How does a binder hold a surface where greasy side chains lie among charged ones? The site on this ParB/Sulfiredoxin domain-containing protein from Salipaludibacillus is largely helical, with leucine, isoleucine and methionine beside arginines and glutamines. A partner must cover the hydrophobic groups without leaving the polar ones stranded. All structures and binding effects described here come from computation, and none was measured in a laboratory.

Target sequence: MRLSVELIDLQPSQLYLNRNKLRTLIMEGFQAEEIESDPLPVIKYNGELVLIDGHTKAFLADQQGVKNITVKYLAEVDHLNMYQKNVNLCKQEEITLIRDLAKQIIPHEDFERQWVQKHKSTTASNKGIQNDQ

Starting binder sequence: NYADEIFDELFDMNEEELKKAALEVIKLFKELGLEDYAEEFEAKLKKLLKEIDNAKDDKERAQRKIILAVAIGQYIQKAIKPIIDEEIKEELK

Backbone model:
Amino acid sequence: MRLSVELIDLQPSQLYLNRNKLRTLIMEGFQAEEIESDPLPVIKYNGELVLIDGHTKAFLADQQGVKNITVKYLAEVDHLNMYQKNVNLCKQEEITLIRDLAKQIIPHEDFERQWVQKHKSTTASNKGIQNDQ
Amino acid sequence: NYADEIFDELFDMNEEELKKAALEVIKLFKELGLEDYAEEFEAKLKKLLKEIDNAKDDKERAQRKIILAVAIGQYIQKAIKPIIDEEIKEELK
């Protein structure tokens, strides 16, 4: 289901932004209007709208002065517990608005080590068990 | 390439270096005849510098400095796009 929501109502579920991804989107000329064609996925958790992907695009839309973006509401997602844990991590670090991610833009190598490897270890363990079956 | 290196350097610049970089981009817009972009970025720069000066603490100031760096990167892309497009056309002829 497609919704127009205010950026200030989105709770991040990603603690960092990858500097390389940010550079790529900027240099490709990303404009917030592109989100209308490719809505960002959200879930509802504890009465909040939680952004589960597209944090760099949401951040750039905010920087471009956009107040509202198009999201797609997902009724069910795999790994809900992971997103709940990640939301709690964001709140612990005072990341409660998309614009708060400005202080969490880190080099690609640090993003891979501090974020992707944590989630890859959990996901790869599950995927490896499935693939070995 | 130079554009990727310039972008990465923006995140390491201090406030004075960022102001200088923004003014160079504005100057480039004017040299390119893109006065609407120059006026737009001048207004945004003034607002962002005021927000940096009004930051309550070092955390907020650092966050607002990064926001300025991102804005500069976006306007650099707008300034170089016509140049890149022309170079691609020359290589294809």
């Amino acid at each position: 289901m497609r919704l127009s929501v205010e950026l200030i109502d989105l709770q991040p579920s990603q603690l960092y932004l990858n500097r390389n991804k940010l550079r790529t989107l900027i240099m490709e000329g990303f404009q917030a209007e592109e989100i209308e064609s490719d809505p960002l996925p959200v879930i509802k958790y504890n009465g909040e709208l939680v952004l589960i992907d597209g944090h760099t695009k949401a951040f750039l839309a905010d920087q471009q002065g956009v107040k509202n973006i198009t999201v797609k509401y997902l009724a069910e997602v795999d790994h809900l517990n992971m997103y709940q844990k990640n939301v709690n991590l964001c709140k612990q670090e005072e990341i409660t608005l998309i614009r708060d991610l400005a202080k969490q833009i880190i080099p690609h190598e640090d993003f891979e080590r501090q974020w992707v490897q944590k989630h890859k270890s959990t996901t790869a363990s599950n995927k490896g068990i499935q693939n070995d079956q | 390439n130079y554009a990727d290196e310039i972008f990465d350097e923006l995140f390491d610049m201090n406030e004075e270096e960022l102001k200088k970089a923004a003014l160079e981009v504005i100057k480039l817009f004017k040299e390119l005849g893109l006065e609407d972009y120059a006026e737009e970025f001048e207004a945004k720069l003034k607002k962002l510098l005021k927000e940096i000066d009004n930051a309550k603490d070092d955390k907020e100031r650092a966050q607002r400095k990064i926001i300025l760096a991102v804005a500069i990167g976006q306007y650099i892309q707008k300034a170089i796009k016509p140049i890149i497009d022309e170079e691609i056309k020359e290589e294809l002829k």

The binder meets the site mainly through helices 1 and 4. Each trial makes swaps in the template, the best binder so far, and is compared with it.

What happens with F7E/I67H? F7, in helix 1, rests on target L22, R23 and I26, and I67, in helix 4, on target Q63. Predicted binding is greatly reduced, and no reliable pose emerges. Both swaps make hydrophobic contact points polar, and glutamate probably suits the leucine and isoleucine especially badly.

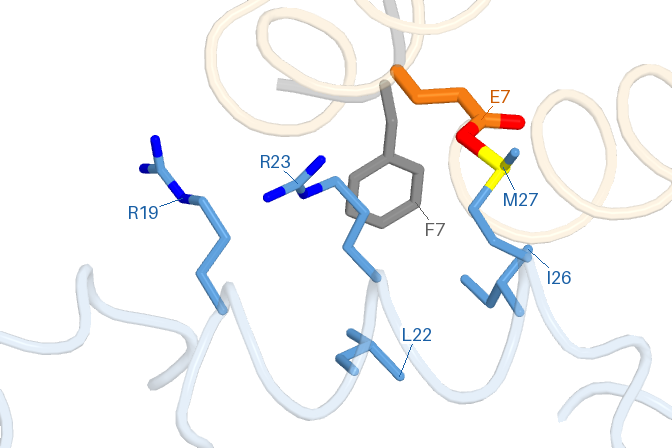
F7E near target R19, L22, R23, I26 and M27, with the old side chain gray, the new one orange and target residues blue. Only one of the repeated predictions is pictured each time, with dashes for its possible hydrogen bonds; the text goes by what most predictions agree on, which may be fewer bonds.

How does A3P/Q74L/K78R fare? A3 grazes target M27 and K78 grazes target Q31, while Q74 lies on target I26 and hydrogen-bonds to target Q64. The variant is a poorer predicted binder. L74 touches target Q63 and Q64 but loses I26 and the hydrogen bond, and binder D4 loses its salt bridge to target R23. Proline may also disturb the start of helix 1.

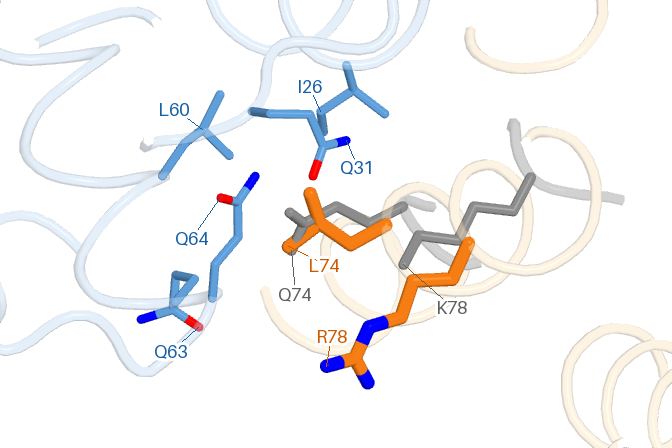
Q74L and K78R with target I26, Q31, L60, Q63 and Q64.

What does D8E/Q63K do? D8 forms a salt bridge with target R23, and binder Q63 touches target A102 and hydrogen-bonds to the backbone of target R99. Predicted binding is essentially unchanged, so the template stays. The longer E8 pairs with target R19 instead, and K63 pairs with target D100. The new links may simply offset the old.

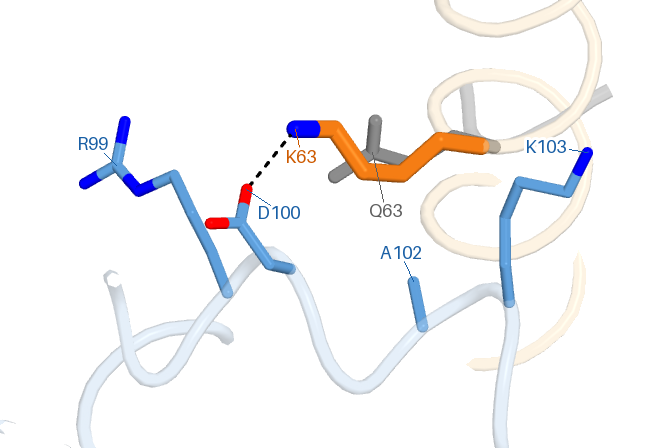
Q63K with target R99, D100, A102 and K103.

And A3K/Q77P? A3 only brushes target M27, whereas Q77, in helix 4, covers target I26, M27 and G29. Predicted binding is sharply reduced. K3 finds no lasting partner, and P77 keeps only I26. Proline lacks the backbone hydrogen that holds a helix together, so it may distort this stretch as well as shrink the contact.

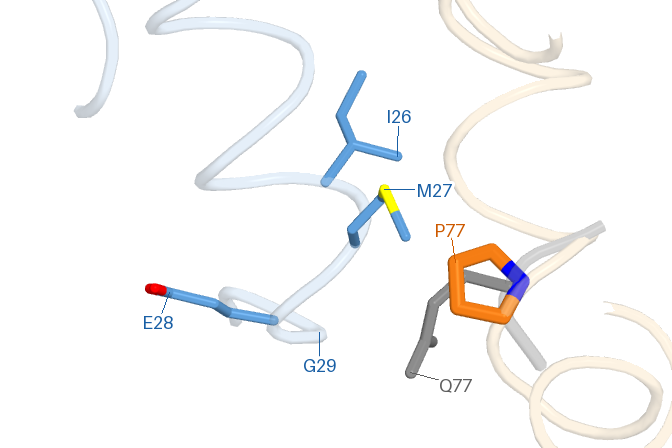
Q77P with target I26, M27, E28 and G29.

What comes of Q63L/I66W? Both binder residues touch target A102, and binder Q63 also bonds to the backbone of target R99. This is a much poorer predicted binder, without a dependable pose. Leucine cannot supply that hydrogen bond, and tryptophan may be too bulky here.

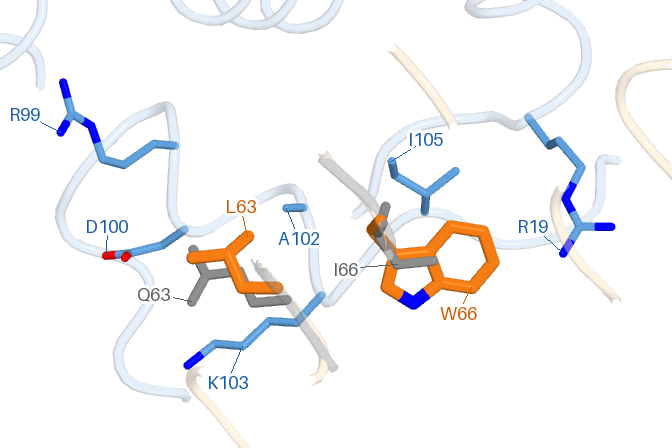
Q63L and I66W, overlaid on the template's pose, near target R99, D100, A102 and K103.

How about F7Q/F11E/Q77N? F7 and F11 together cover target R19, L22, R23, I26 and I105, and Q77 lies across target I26, M27 and G29. Predicted binding is heavily reduced, and the pose becomes uncertain. Removing both rings probably strips helix 1 of its hydrophobic footing, though the shorter N77 may contribute.

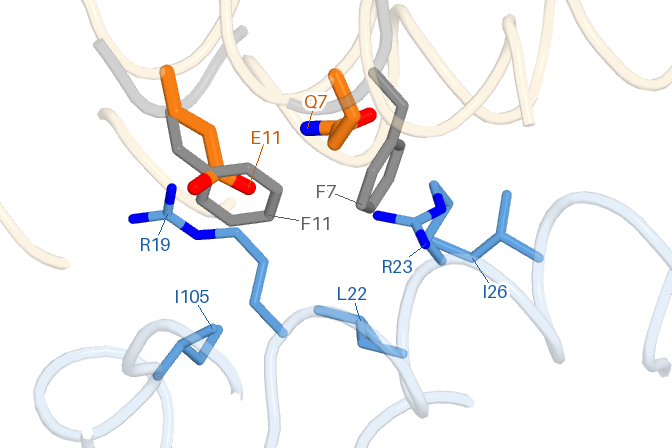
F7Q and F11E, overlaid on the template's pose, near target R19, L22, R23, I26 and I105.

Where does D4L/D8E/F11Y lead? Both aspartates pair with target R23, and F11 sits on target R19, L22 and I105. Predicted binding is reduced. L4 turns to target M27, E8 only skims R23, and Y11 loses I105. The arginine is left without its acidic partners, a plausible cost.

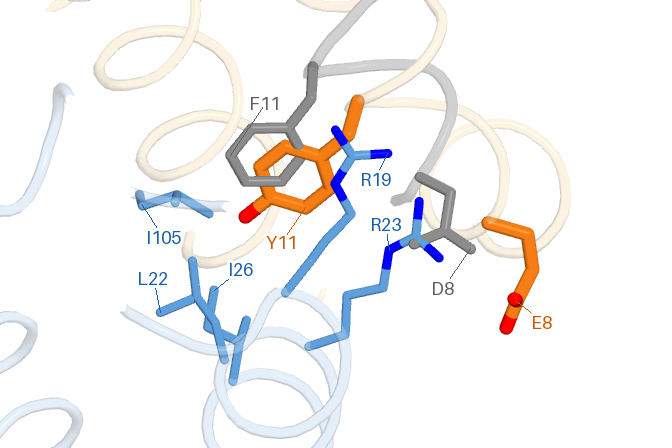
F11Y and D8E with target R19, L22, R23, I26 and I105.

What follows from D4N/D8P? These are again the helix 1 acids that pair with target R23. The result is a poorer predicted binder. Neither replacement is charged, and both make only glancing contact. Binder F7 gains a backbone hydrogen bond to R23, which apparently cannot offset the lost salt bridges and a proline within the helix.

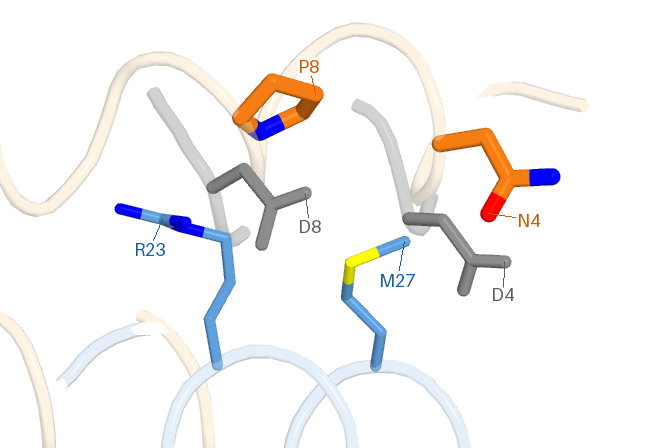
D4N and D8P near target R23 and M27, with the template overlaid on the new pose.

What about A3F/Q63K? A3 hardly reaches target M27, and binder Q63 meets target R99 and A102. Predicted binding is improved, and this becomes the template. F3 spreads over target R23, I26 and M27, while K63 forms a salt bridge with target D100. Since Q63K brought no gain alongside D8E, the ring's extra hydrophobic coverage is the likelier cause, although it was not tested alone.

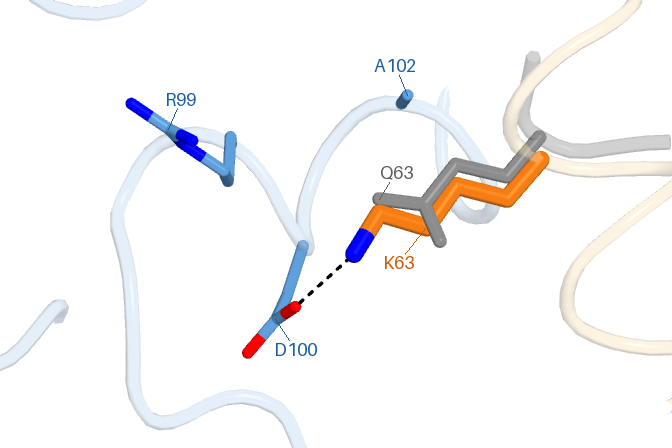
Q63K with target R99, D100 and A102.

How does D8E/I66G/Q74M compare? D8 pairs with target R23, I66 rests on target A102, and Q74 touches target I26 and hydrogen-bonds to target Q64. It is a better predicted binder, and all three swaps carry forward. E8 pairs with target R19, G66 all but leaves A102, and M74 lies along target I26, Q63 and Q64. Flexible methionine keeps the I26 contact that leucine lost, which may help, but the credit cannot be divided.

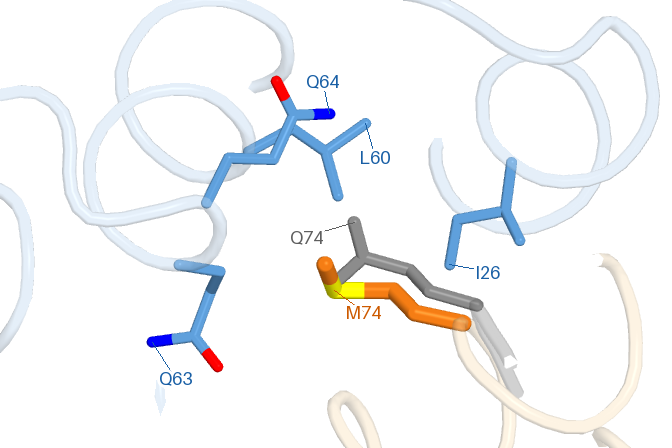
Q74M with target I26, L60, Q63 and Q64.

What is the effect of D4E/D58E? D4 pairs with target R23, while D58, in helix 4, has no stable target contact. Predicted binding is about the same, and the template stays. E4 keeps the salt bridge and E58 remains unengaged, so either acid seems to serve.

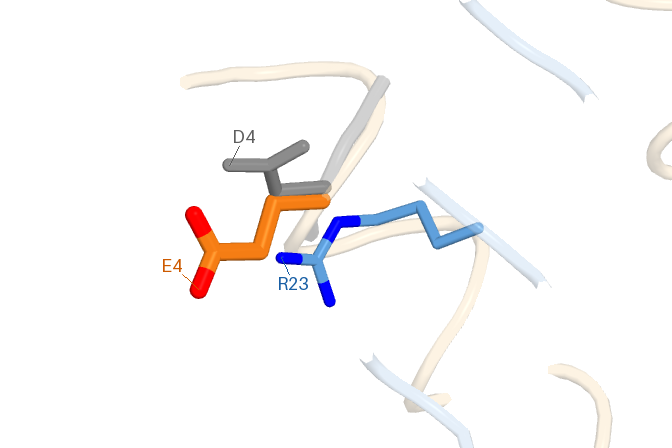
D4E with target R23.

And with D4E/L28Q/G73A? Besides D4 on target R23, this involves L28, off the interface in helix 2, and G73, which grazes target I26. Predicted binding is effectively unchanged. E4 touches R23 without a salt bridge, and A73 still only grazes I26. Fresh contacts from binder F7 to target R19 and binder I67 to target Q63 may compensate.

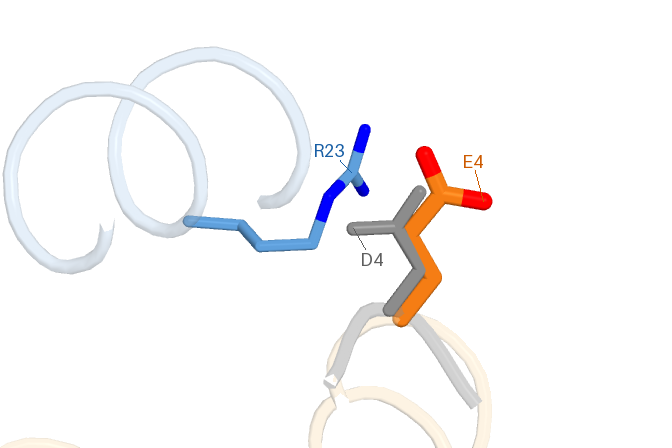
D4E beside target R23.

What does F11L/K44I/K59T bring? F11 covers target R19 and I105, K44 reaches from helix 3 to hydrogen-bond with the backbone of target Q63, and K59 brushes target E94 and K103. Predicted binding is greatly reduced, with no trustworthy pose. Leucine offers less surface than the ring and isoleucine cannot make lysine's hydrogen bond, so either loss could matter.

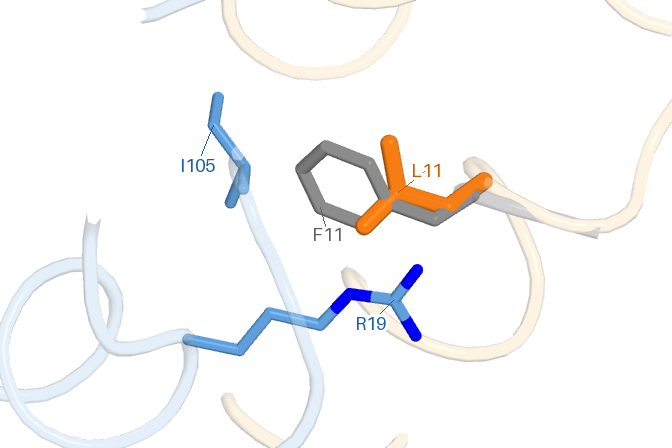
F11L, overlaid on the template's pose, near target R19 and I105.

How does F3M/E8Q/Q77S turn out? F3 lies on target R23 and M27, E8 pairs with target R19, and Q77 covers target I26 and M27. This is a far poorer predicted binder. M3 retains only M27, Q8 loses the salt bridge, and S77 trades its packing for a hydrogen bond to the I26 backbone. Binder D12 picks up R19, but binder K44 and I80 lose their contacts, so the damage probably comes from several places.

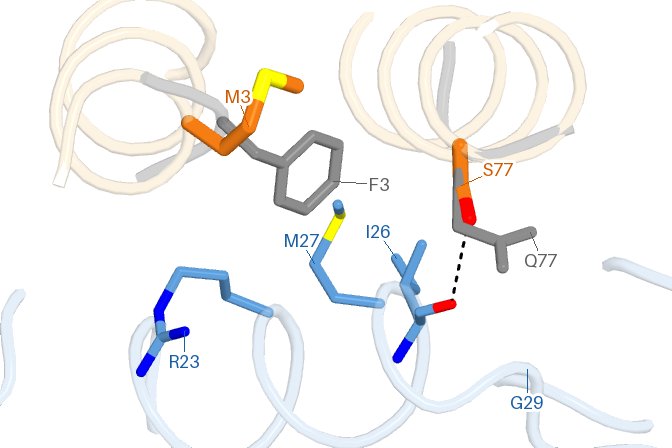
Q77S and F3M with target R23, I26, M27 and G29.

What of D4E/G73A alone? D4 pairs with target R23, and G73 lies at the edge of target I26. Predicted binding is much as before. E4 touches R23 without a salt bridge, and binder F7 shifts from target I26 toward R19. Alanine's methyl group seems too small to add useful packing.

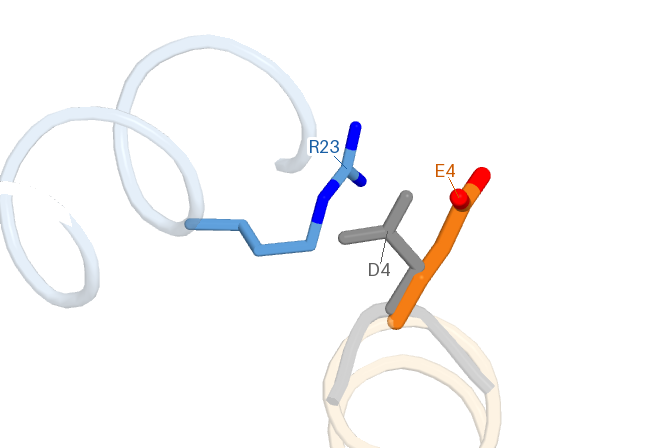
D4E next to target R23.

What happens under N54D/K81Q? Neither N54, in helix 3, nor K81, in helix 4, touches the target consistently. Predicted binding is reduced. The replacements make no steady contact either, so the interface does not explain this. Both make the binder more negative, which might act indirectly.

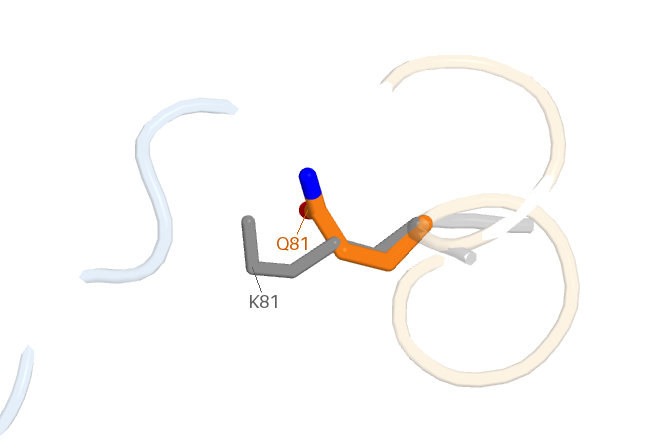
K81Q, with no target residue near enough to draw.

And N54D/D58E/G73A? N54 and D58 have no regular target partner, and G73 skims target I26. Predicted binding is practically unchanged. These positions stay as uninvolved as before, while binder F7 again exchanges target I26 for R19. Tolerance of N54D here casts suspicion on K81Q in the previous trial, without proving it.

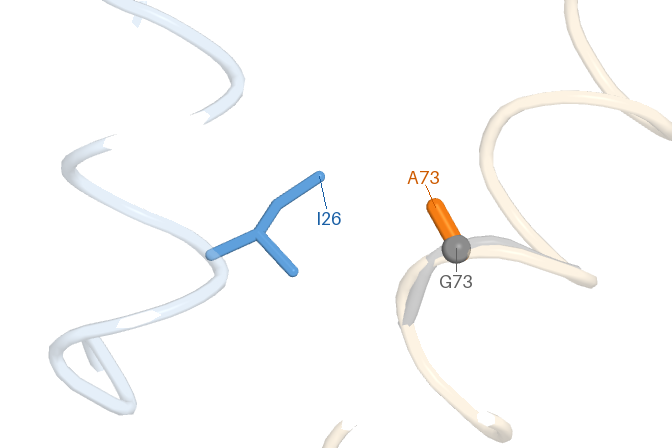
G73A with target I26.

The best design overall carries A3F/D8E/Q63K/I66G/Q74M. It is a far better predicted binder than the start, with a confidently modelled interface.

Final binder sequence: NYFDEIFEELFDMNEEELKKAALEVIKLFKELGLEDYAEEFEAKLKKLLKEIDNAKDDKERAKRKGILAVAIGMYIQKAIKPIIDEEIKEELK

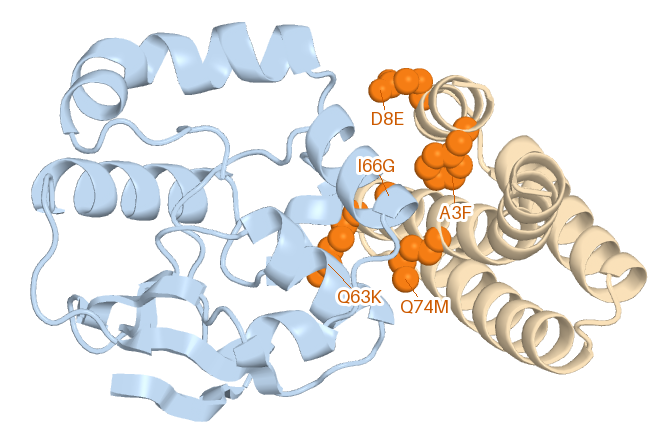
The final complex, with the target pale blue, the binder pale orange and side chains that differ from the start as orange spheres.

What, then, does this target want? The predictions favor phenylalanines at binder positions 3, 7 and 11, covering target L22, I26, M27 and I105 and lying against target R19 and R23. Acids at binder positions 4 and 8 complement those arginines, with aspartate or glutamate acceptable at 4. In helix 4, the favored binder has K63 paired with target D100, hydrophobic I67, V70 and I80 against target A102, F59 and M27 respectively, and long M74 and Q77 reaching target I26. Binder K44 adds a hydrogen bond to the backbone of target Q63.

The predictions argue against polar or smaller replacements for the rings, removing the acids beside the arginines, shortening Q77, putting great bulk at 66, or placing proline in the contacting helices. Because every swap was tested alongside others, these preferences are firmer as a pattern than at any single position.